Our target is SsgG, a protein from Streptomyces sp. NRRL F-5122, and the chain shown may be just one domain of it. The site is a largely hydrophobic set of beta strands and their connecting loops.

Here is the target: MGYPDLELNVCLTLAVTSDLQVRVPARFSYVCADPYAVQVSFHITSDRVVQWTFARELLDQGMTAATGIGDVRIAPIQPSLGRHFSIELKSPDGFARLEGPVAPIRAWIAKTHEAVPTGSETALLDLDRFLEERSGR

And here is the starting binder, a nanobody: QVQLQESGGGLVQAGGSLRLSCAGSGRLDDIYLVAWFRQAPGKEREFVSSIRFDDGKKVYRDSVKGRFTIARDNAANAVYLQMNSLKPEDTAVYYCAAVGIDFLLVYWGQGTQVTVSS

Modelled complex:
């Protein structure tokens, strides 16, 4: 079960400044075996891939309101317009700001919830715990 | 860790030349691009030039085309901005920025002053 169940390809923009923006092809991946997380792969060059992992809930909530966990913050840009979002990653030496379209991300997140609904993420893990408890009696 | 240091700024008369350098004091071998920006007093920071490391593509602000040249020196692990035919309006603090491949992080130098007297 290492293969992603759902994928979305979208082009994001790395905002160095308002004057310098870099196009970054990205692939969002969701696997049911890791139901709380989404992965984003960034294809900077033809042979280099950078991966980030977020909570699915962080990405979902970040499409409508500023939401942050640790060094990652996701928020809509100009929330009254609701058409674009930003992802910000901070580190001691540097900073990344990526921008992208809300609509395809929200549609894709909705598909992940069709596959694994909110509240169902732990169903397989709960079954394993239930079986262990019965056998360990 | 990546730390950028600009050098080569100074005072020069109009029509003169300066060569700015942007060098890393840490690991800079996984860089996607380097860009130069400048900021004059009372003005917004503006793009000057960039070079992509994967294909060598160079971009220049229109007002510096033909006068400024950006170049990479892999052996020195540095990027240079050769500035010729300098004008008083080129007076600014010049900053370099680098985009790292690993996390798409942007790193900024501290800036170097360029002053062009008439």
């Amino acid at each position: 079960m290492g293969y992603p169940d759902l994928e979305l390809n979208v082009c994001l923009t790395l905002a160095v400044t308002s004057d310098l923006q870099v196009r970054v092809p990205a692939r969002f991946s969701y696997v049911c075996a890791d139901p709380y997380a989404v992965q984003v792969s960034f294809h900077i060059t033809s042979d280099r891939v950078v991966q980030w992992t977020f909570a699915r809930e962080l990405l979902d909530q970040g499409m409508t309101a500023a939401t942050g966990i640790g060094d990652v913050r996701i928020a809509p840009i100009q929330p009254s317009l609701g058409r674009h979002f930003s992802i910000e990653l901070k580190s001691p030496d540097g900073f990344a700001r990526l921008e992208g379209p809300v609509a395809p991300i929200r549609a894709w997140i909705a598909k992940t919830h069709e596959a694994v609904p909110t509240g169902s993420e732990t169903a397989l893990l709960d079954l394993d715990r239930f079986l262990e408890e019965r056998s360990g009696r | 860790q990546v730390q950028l240091q600009e050098s080569g700024g100074g005072l020069v008369q109009a029509g003169g030349s300066l060569r700015l350098s942007c060098a890393g004091s840490g690991r800079l071998d996984d860089i996607y691009l380097v860009a130069w920006f400048r900021q004059a007093p009372g003005k917004e920071r503006e793009f000057v030039s960039s070079i992509r490391f994967d294909d060598g593509k160079k971009v220049y602000r229109d007002s510096v085309k033909g006068r400024f040249t950006i170049a990479r020196d892999n052996a020195a692990n540095a990027v240079y901005l050769q500035m010729n035919s300098l004008k008083p309006e080129d007076t600014a603090v010049y900053y370099c920025a680098a985009v790292g491949i690993d996390f798409l992080l942007v790193y900024w130098g501290q800036g170097t002053q360029v002053t062009v007297s008439s």

We number sequentially along each chain, without an antibody scheme. Every structure is a model, and every binding effect is predicted from those models rather than measured.

At the outset, the binder's CDR3 lies against target strand residues including L14, F42, I44 and F95, while its framework reaches target T17, D19 and L20. Binder D30 and D102 form salt bridges with target R48. Each step mutates the best design so far, which we call the reference.

We begin with I101L, D102E and L104I in CDR3. With these present, the predicted hold tightens. Binder L101 still rests on target R48, though E102 gives up the salt bridge. I104 trades target L14 and L98 for V24 and V50, while binder V106 picks up L14 and F103 gains a backbone hydrogen bond to target W52. The repacking may outweigh the lost bridge, and this becomes the reference.

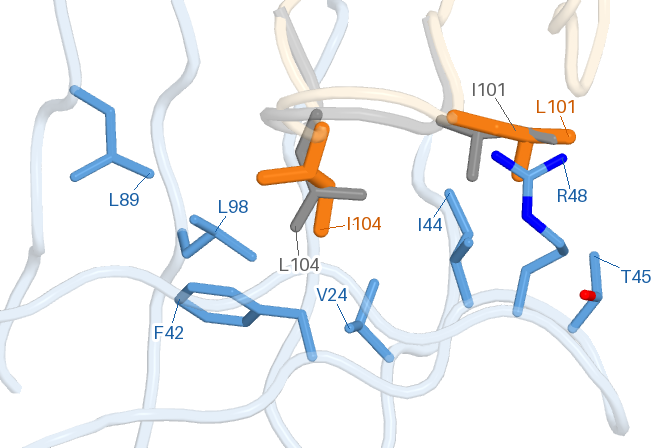
L104I and I101L near target V24, F42, I44 and R48, with old side chains gray, new ones orange and target residues blue. In every panel, a dashed line is a polar contact in that particular model; some don't hold up in repeat predictions, and the text doesn't count them.

Next come K57S in CDR2 and V99I in CDR3. Predicted affinity goes up. Position 57 has no lasting contact either way, while the larger I99 keeps target L14 and adds V16. That extra hydrophobic packing is the likelier cause, and we carry both mutations forward.

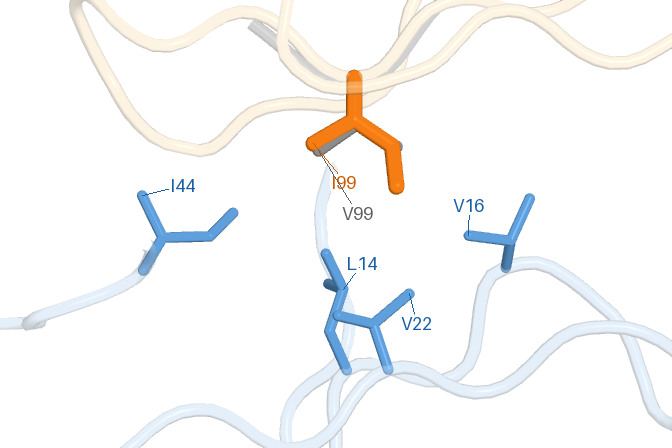
V99I beside target L14 and V16.

Now take L33R, L105I and Y107S. Against the reference, predicted binding is far worse. The model cannot place this variant reliably, so we can only reason from the old contacts. Binder L105 lay against target L89, G94 and F95, and Y107 against D93 and G94, a surface serine probably cannot cover. The reference stays.

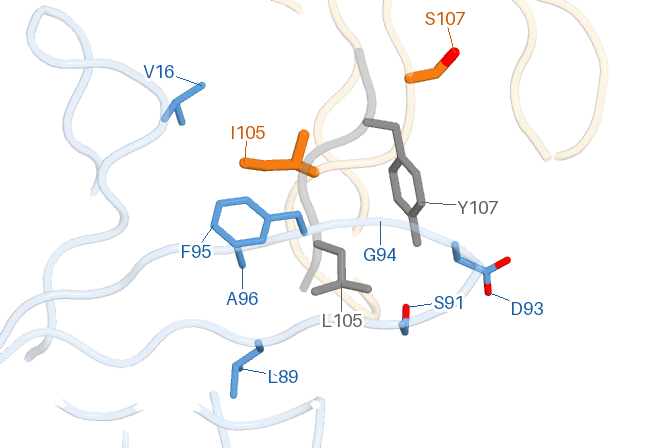
L105I and Y107S near target L89, D93, G94 and F95.

For Y32I, I99D and L105Y, the computed call is a large loss. No dependable pose emerges. Aspartate would bring charge against target L14 and V16, and CDR1 loses the ring that covered target V22, I44 and T45.

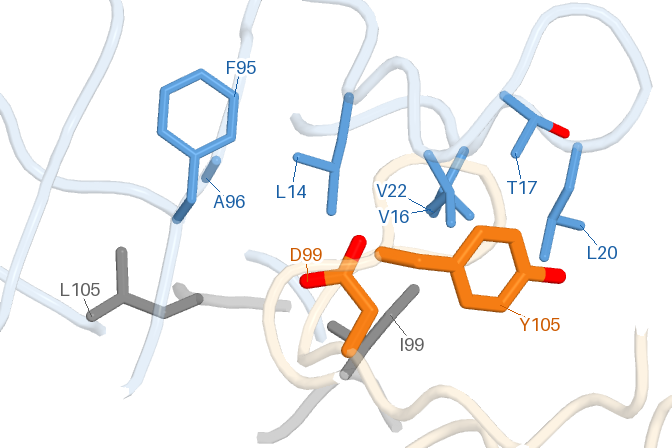
L105Y and I99D near target L14, V16 and F95, with the variant laid onto the earlier design's pose.

The predicted effect of I99R, L101E and L105F is strongly detrimental. Glutamate might seem a partner for target R48, but the complex is too uncertain to show one. A charge of either sign at binder 99 plausibly suits its greasy neighbors poorly.

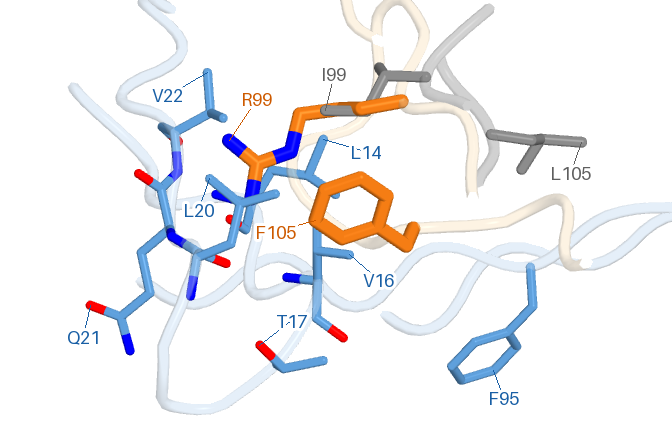
L105F and I99R near target L14, V16 and F95, overlaid on the earlier design's pose.

With D54S, E102D and I104P, the modelled grip loosens sharply. Binder 54 stays out of contact, and D102 drifts off the target. P104 shifts toward target W52, L89 and A96, while binder F103 takes over V24 and I44, and Y32 loses target T45. Proline may be forcing a less favorable loop shape.

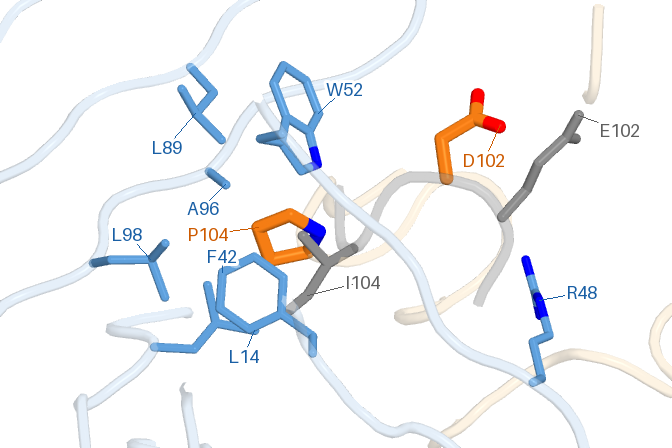
I104P and E102D with target F42, R48, W52 and L89.

Try Y32V, L101M and I104V, and predicted affinity drops steeply. We get no trustworthy placement. Both valines shrink side chains that met target I44 and its neighbors, perhaps leaving that surface underfilled.

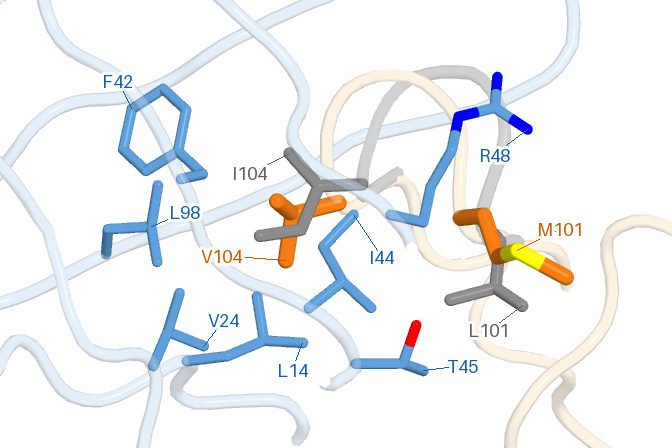
I104V and L101M near target V24, F42, I44 and R48.

A35N, L101A and V106L together are computed to bind far worse than the reference. The pose is again unresolved. Binder V106 touched target L14 and V16 and paired its backbone with F95; leucine, less inclined to form strands, might disturb that pairing.

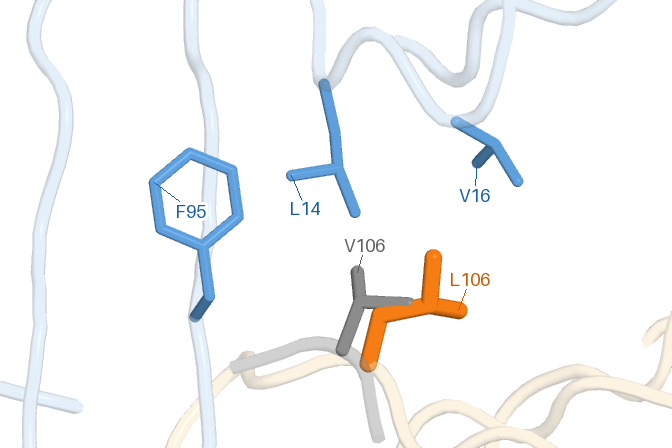
V106L beside target L14, V16 and F95.

The prediction for I99L, L101G and E102D is a heavy loss. Binder L99 keeps target L14 but misses V16, and G101 leaves R48, only grazing V50, as does D102. Binder Y32 moves from target V22 to R48. Thinner hydrophobic packing is a reasonable explanation.

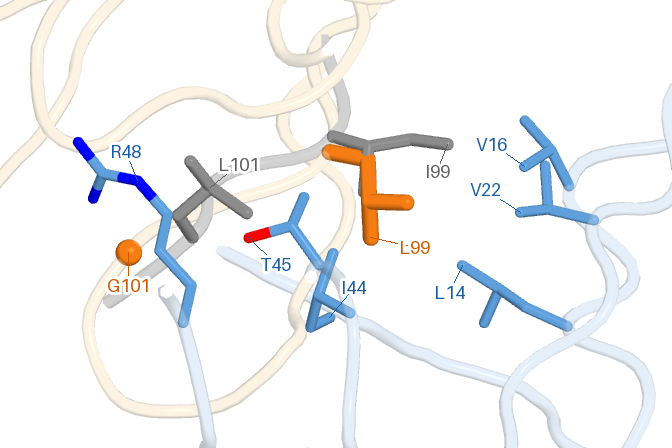
I99L and L101G with target L14, V16 and R48.

L33V, I99L and F103V have a strongly unfavorable predicted effect. There is no reliable complex to inspect. Leucine at 99 may again miss target V16, but the mutations also touch binder 103, whose backbone bonded to target W52.

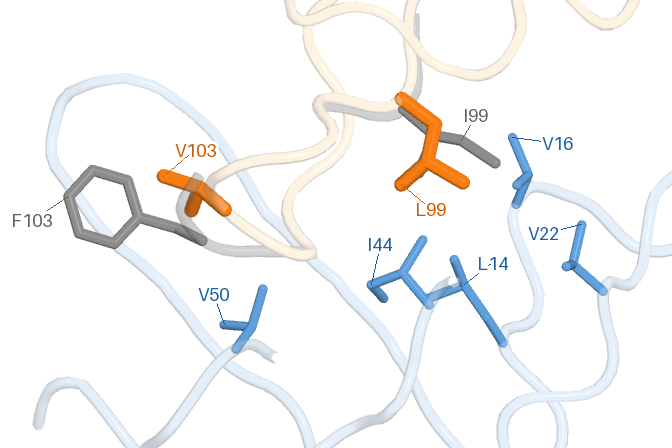
I99L and F103V near target L14, V16 and V50.

Given L101F, I104F and Y107Q, the expected hold becomes much weaker. The model settles on no convincing arrangement. A ring at binder 104 could crowd target V24, F42 and I44, while glutamine removes the ring lying on target D93 and G94.

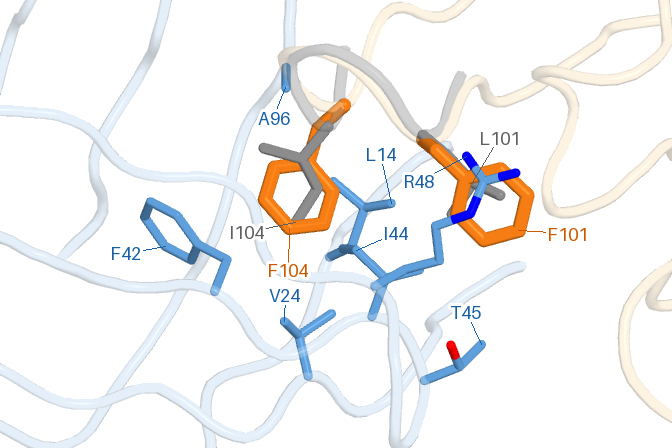
I104F and L101F near target V24, F42, I44 and R48.

With D30Y, E102G and Y107K, computed affinity falls a long way. Binder Y30 touches target R48 but cannot form a salt bridge, and G102 removes another nearby acid. K107 hydrogen-bonds to the backbone of target P92 instead of covering D93 and G94, and binder F103 loses its bond to target W52. The new contacts apparently cannot compensate.

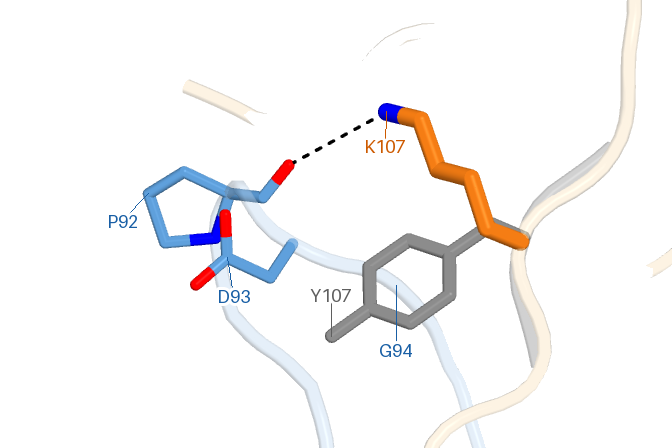
Y107K beside target P92, D93 and G94.

For L33V, L101R and Y107D, predicted binding comes out far below the reference. With the pose uncertain, repulsion is only a suspicion: R101 would face target R48, and D107 target D93.

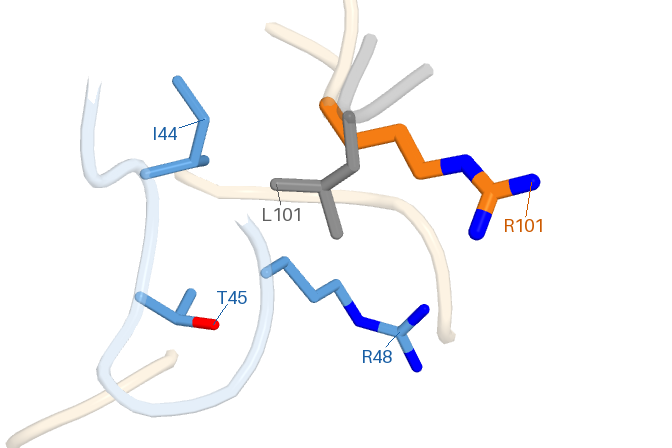
L101R near target I44, T45 and R48.

Then we have I31F, F53I and F103D. The computed call is a gain. Binder 31 and 53, in CDR1 and CDR2, make no persistent contact before or after. D103 merely brushes target V50 and W52, losing the backbone bond. Binder Q1 gains target D93, but D30 loses its bridge to target R48 and I104 loses target I44. These contacts do not explain the gain. All three mutations enter the reference.

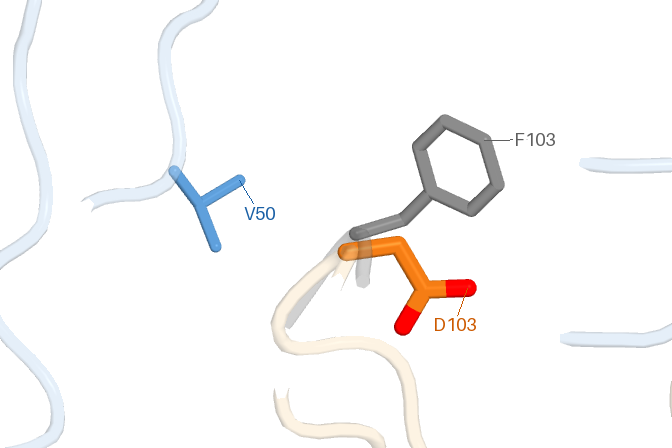
F103D beside target V50.

The modelled effect of I104H and Y107S is severely detrimental. No credible pose results. Polar histidine seems a poor match for target V24, F42 and V50, and serine again removes the ring at 107.

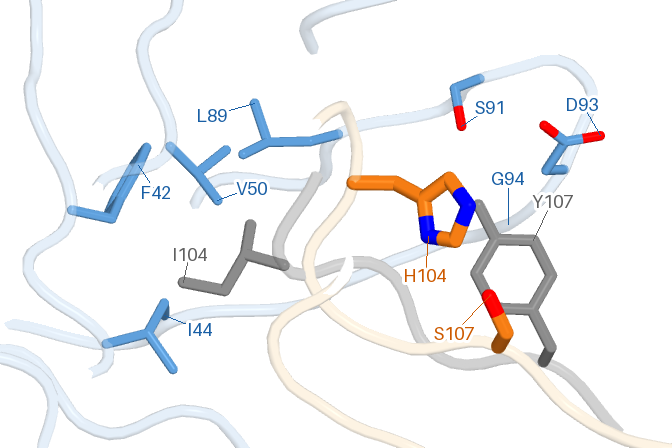
I104H and Y107S near target F42, V50, D93 and G94.

Put in Y32N and Y107L, and the predicted hold slackens greatly. Binder N32 contacts target I44 and hydrogen-bonds to its backbone, but abandons V22 and T45. L107 scarcely reaches target D93, which now has the like charge of binder D103 nearby, and L105 loses target A96. Smaller side chains seem unable to replace the tyrosines' broad faces.

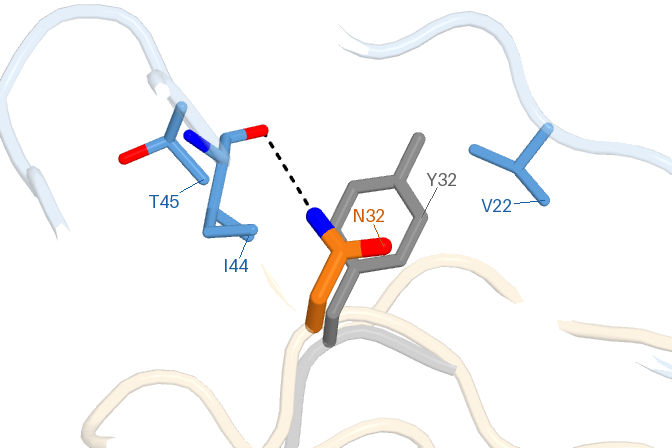
Y32N beside target V22, I44 and T45.

D103N, L105P and V106M send predicted affinity sharply down. The binder's placement is unreliable. Proline could distort the backbone right beside the hydrogen bond between binder 106 and target F95.

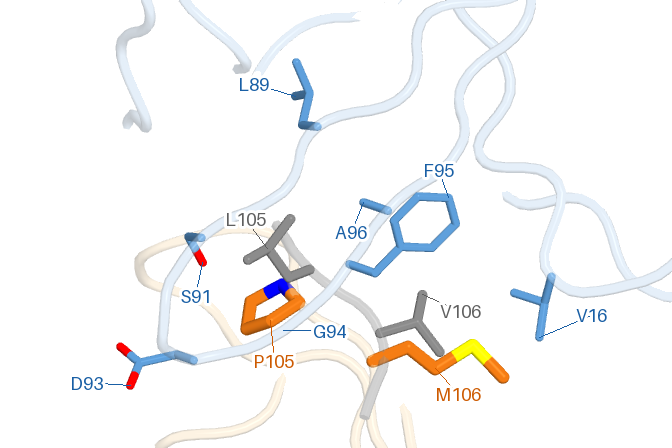
L105P and V106M near target V16, L89, F95 and A96.

With E102S and L105K, predicted binding is worse than the reference. In that reference, binder E102 forms a salt bridge with target R48, which S102 only skims. K105 keeps target G94 and F95 and reaches W52, but loses L89 and A96. Either loss could account for the decline, despite a new backbone bond from binder V2 to target D93.

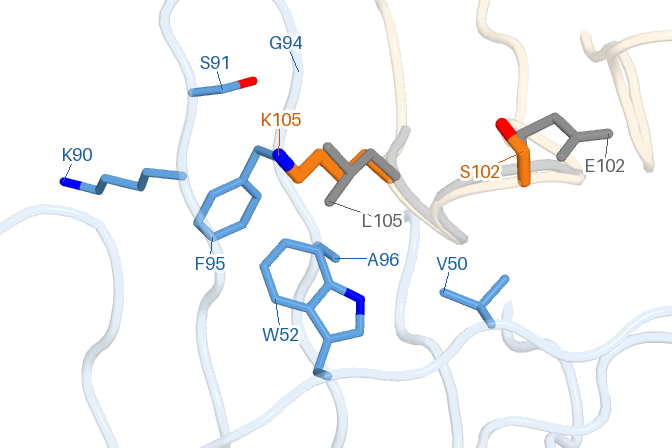
L105K and E102S with target V50, W52, F95 and A96.

The best design overall is therefore the one from step fourteen, carrying I31F, F53I, K57S, V99I, I101L, D102E, F103D and L104I. Its interface is modelled with confidence, and its predicted binding is far better than the start's.

Here is its sequence: QVQLQESGGGLVQAGGSLRLSCAGSGRLDDFYLVAWFRQAPGKEREFVSSIRIDDGSKVYRDSVKGRFTIARDNAANAVYLQMNSLKPEDTAVYYCAAIGLEDILVYWGQGTQVTVSS

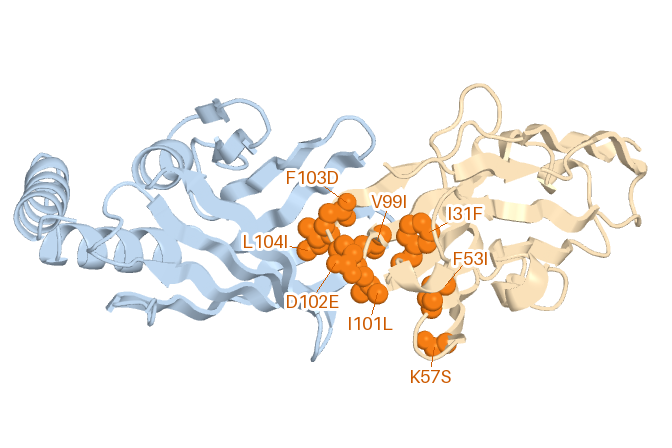
The final complex, with the target pale blue, the binder pale orange and side chains that differ from the start as orange spheres.

So what does this target want? Mutations always came in groups, so each preference is an inference. The predictions favor a hydrophobic CDR3 fitted closely to the strands: isoleucine at 99 for target L14 and V16, isoleucine at 104 for V24, F42 and V50, leucine at 105 for L89 through to F95 and A96, and valine at 106 with its backbone paired to F95. They favor leucine at binder 101 and glutamate at 102 beside target R48, and tyrosines at binder 32 and 107 to cover target I44 and the D93 loop. Framework F37, F47 and W108 complete the interface around target T17, D19 and L20.

Binder 31, 53, 57 and 103 can accept some change. What the predictions disfavor is charge at binder 99, 101 or 105, proline at 104 or 105, and loss of either tyrosine. Even swapping one hydrophobic side chain for another often accompanies a large predicted loss, so shape appears to matter as much as greasiness.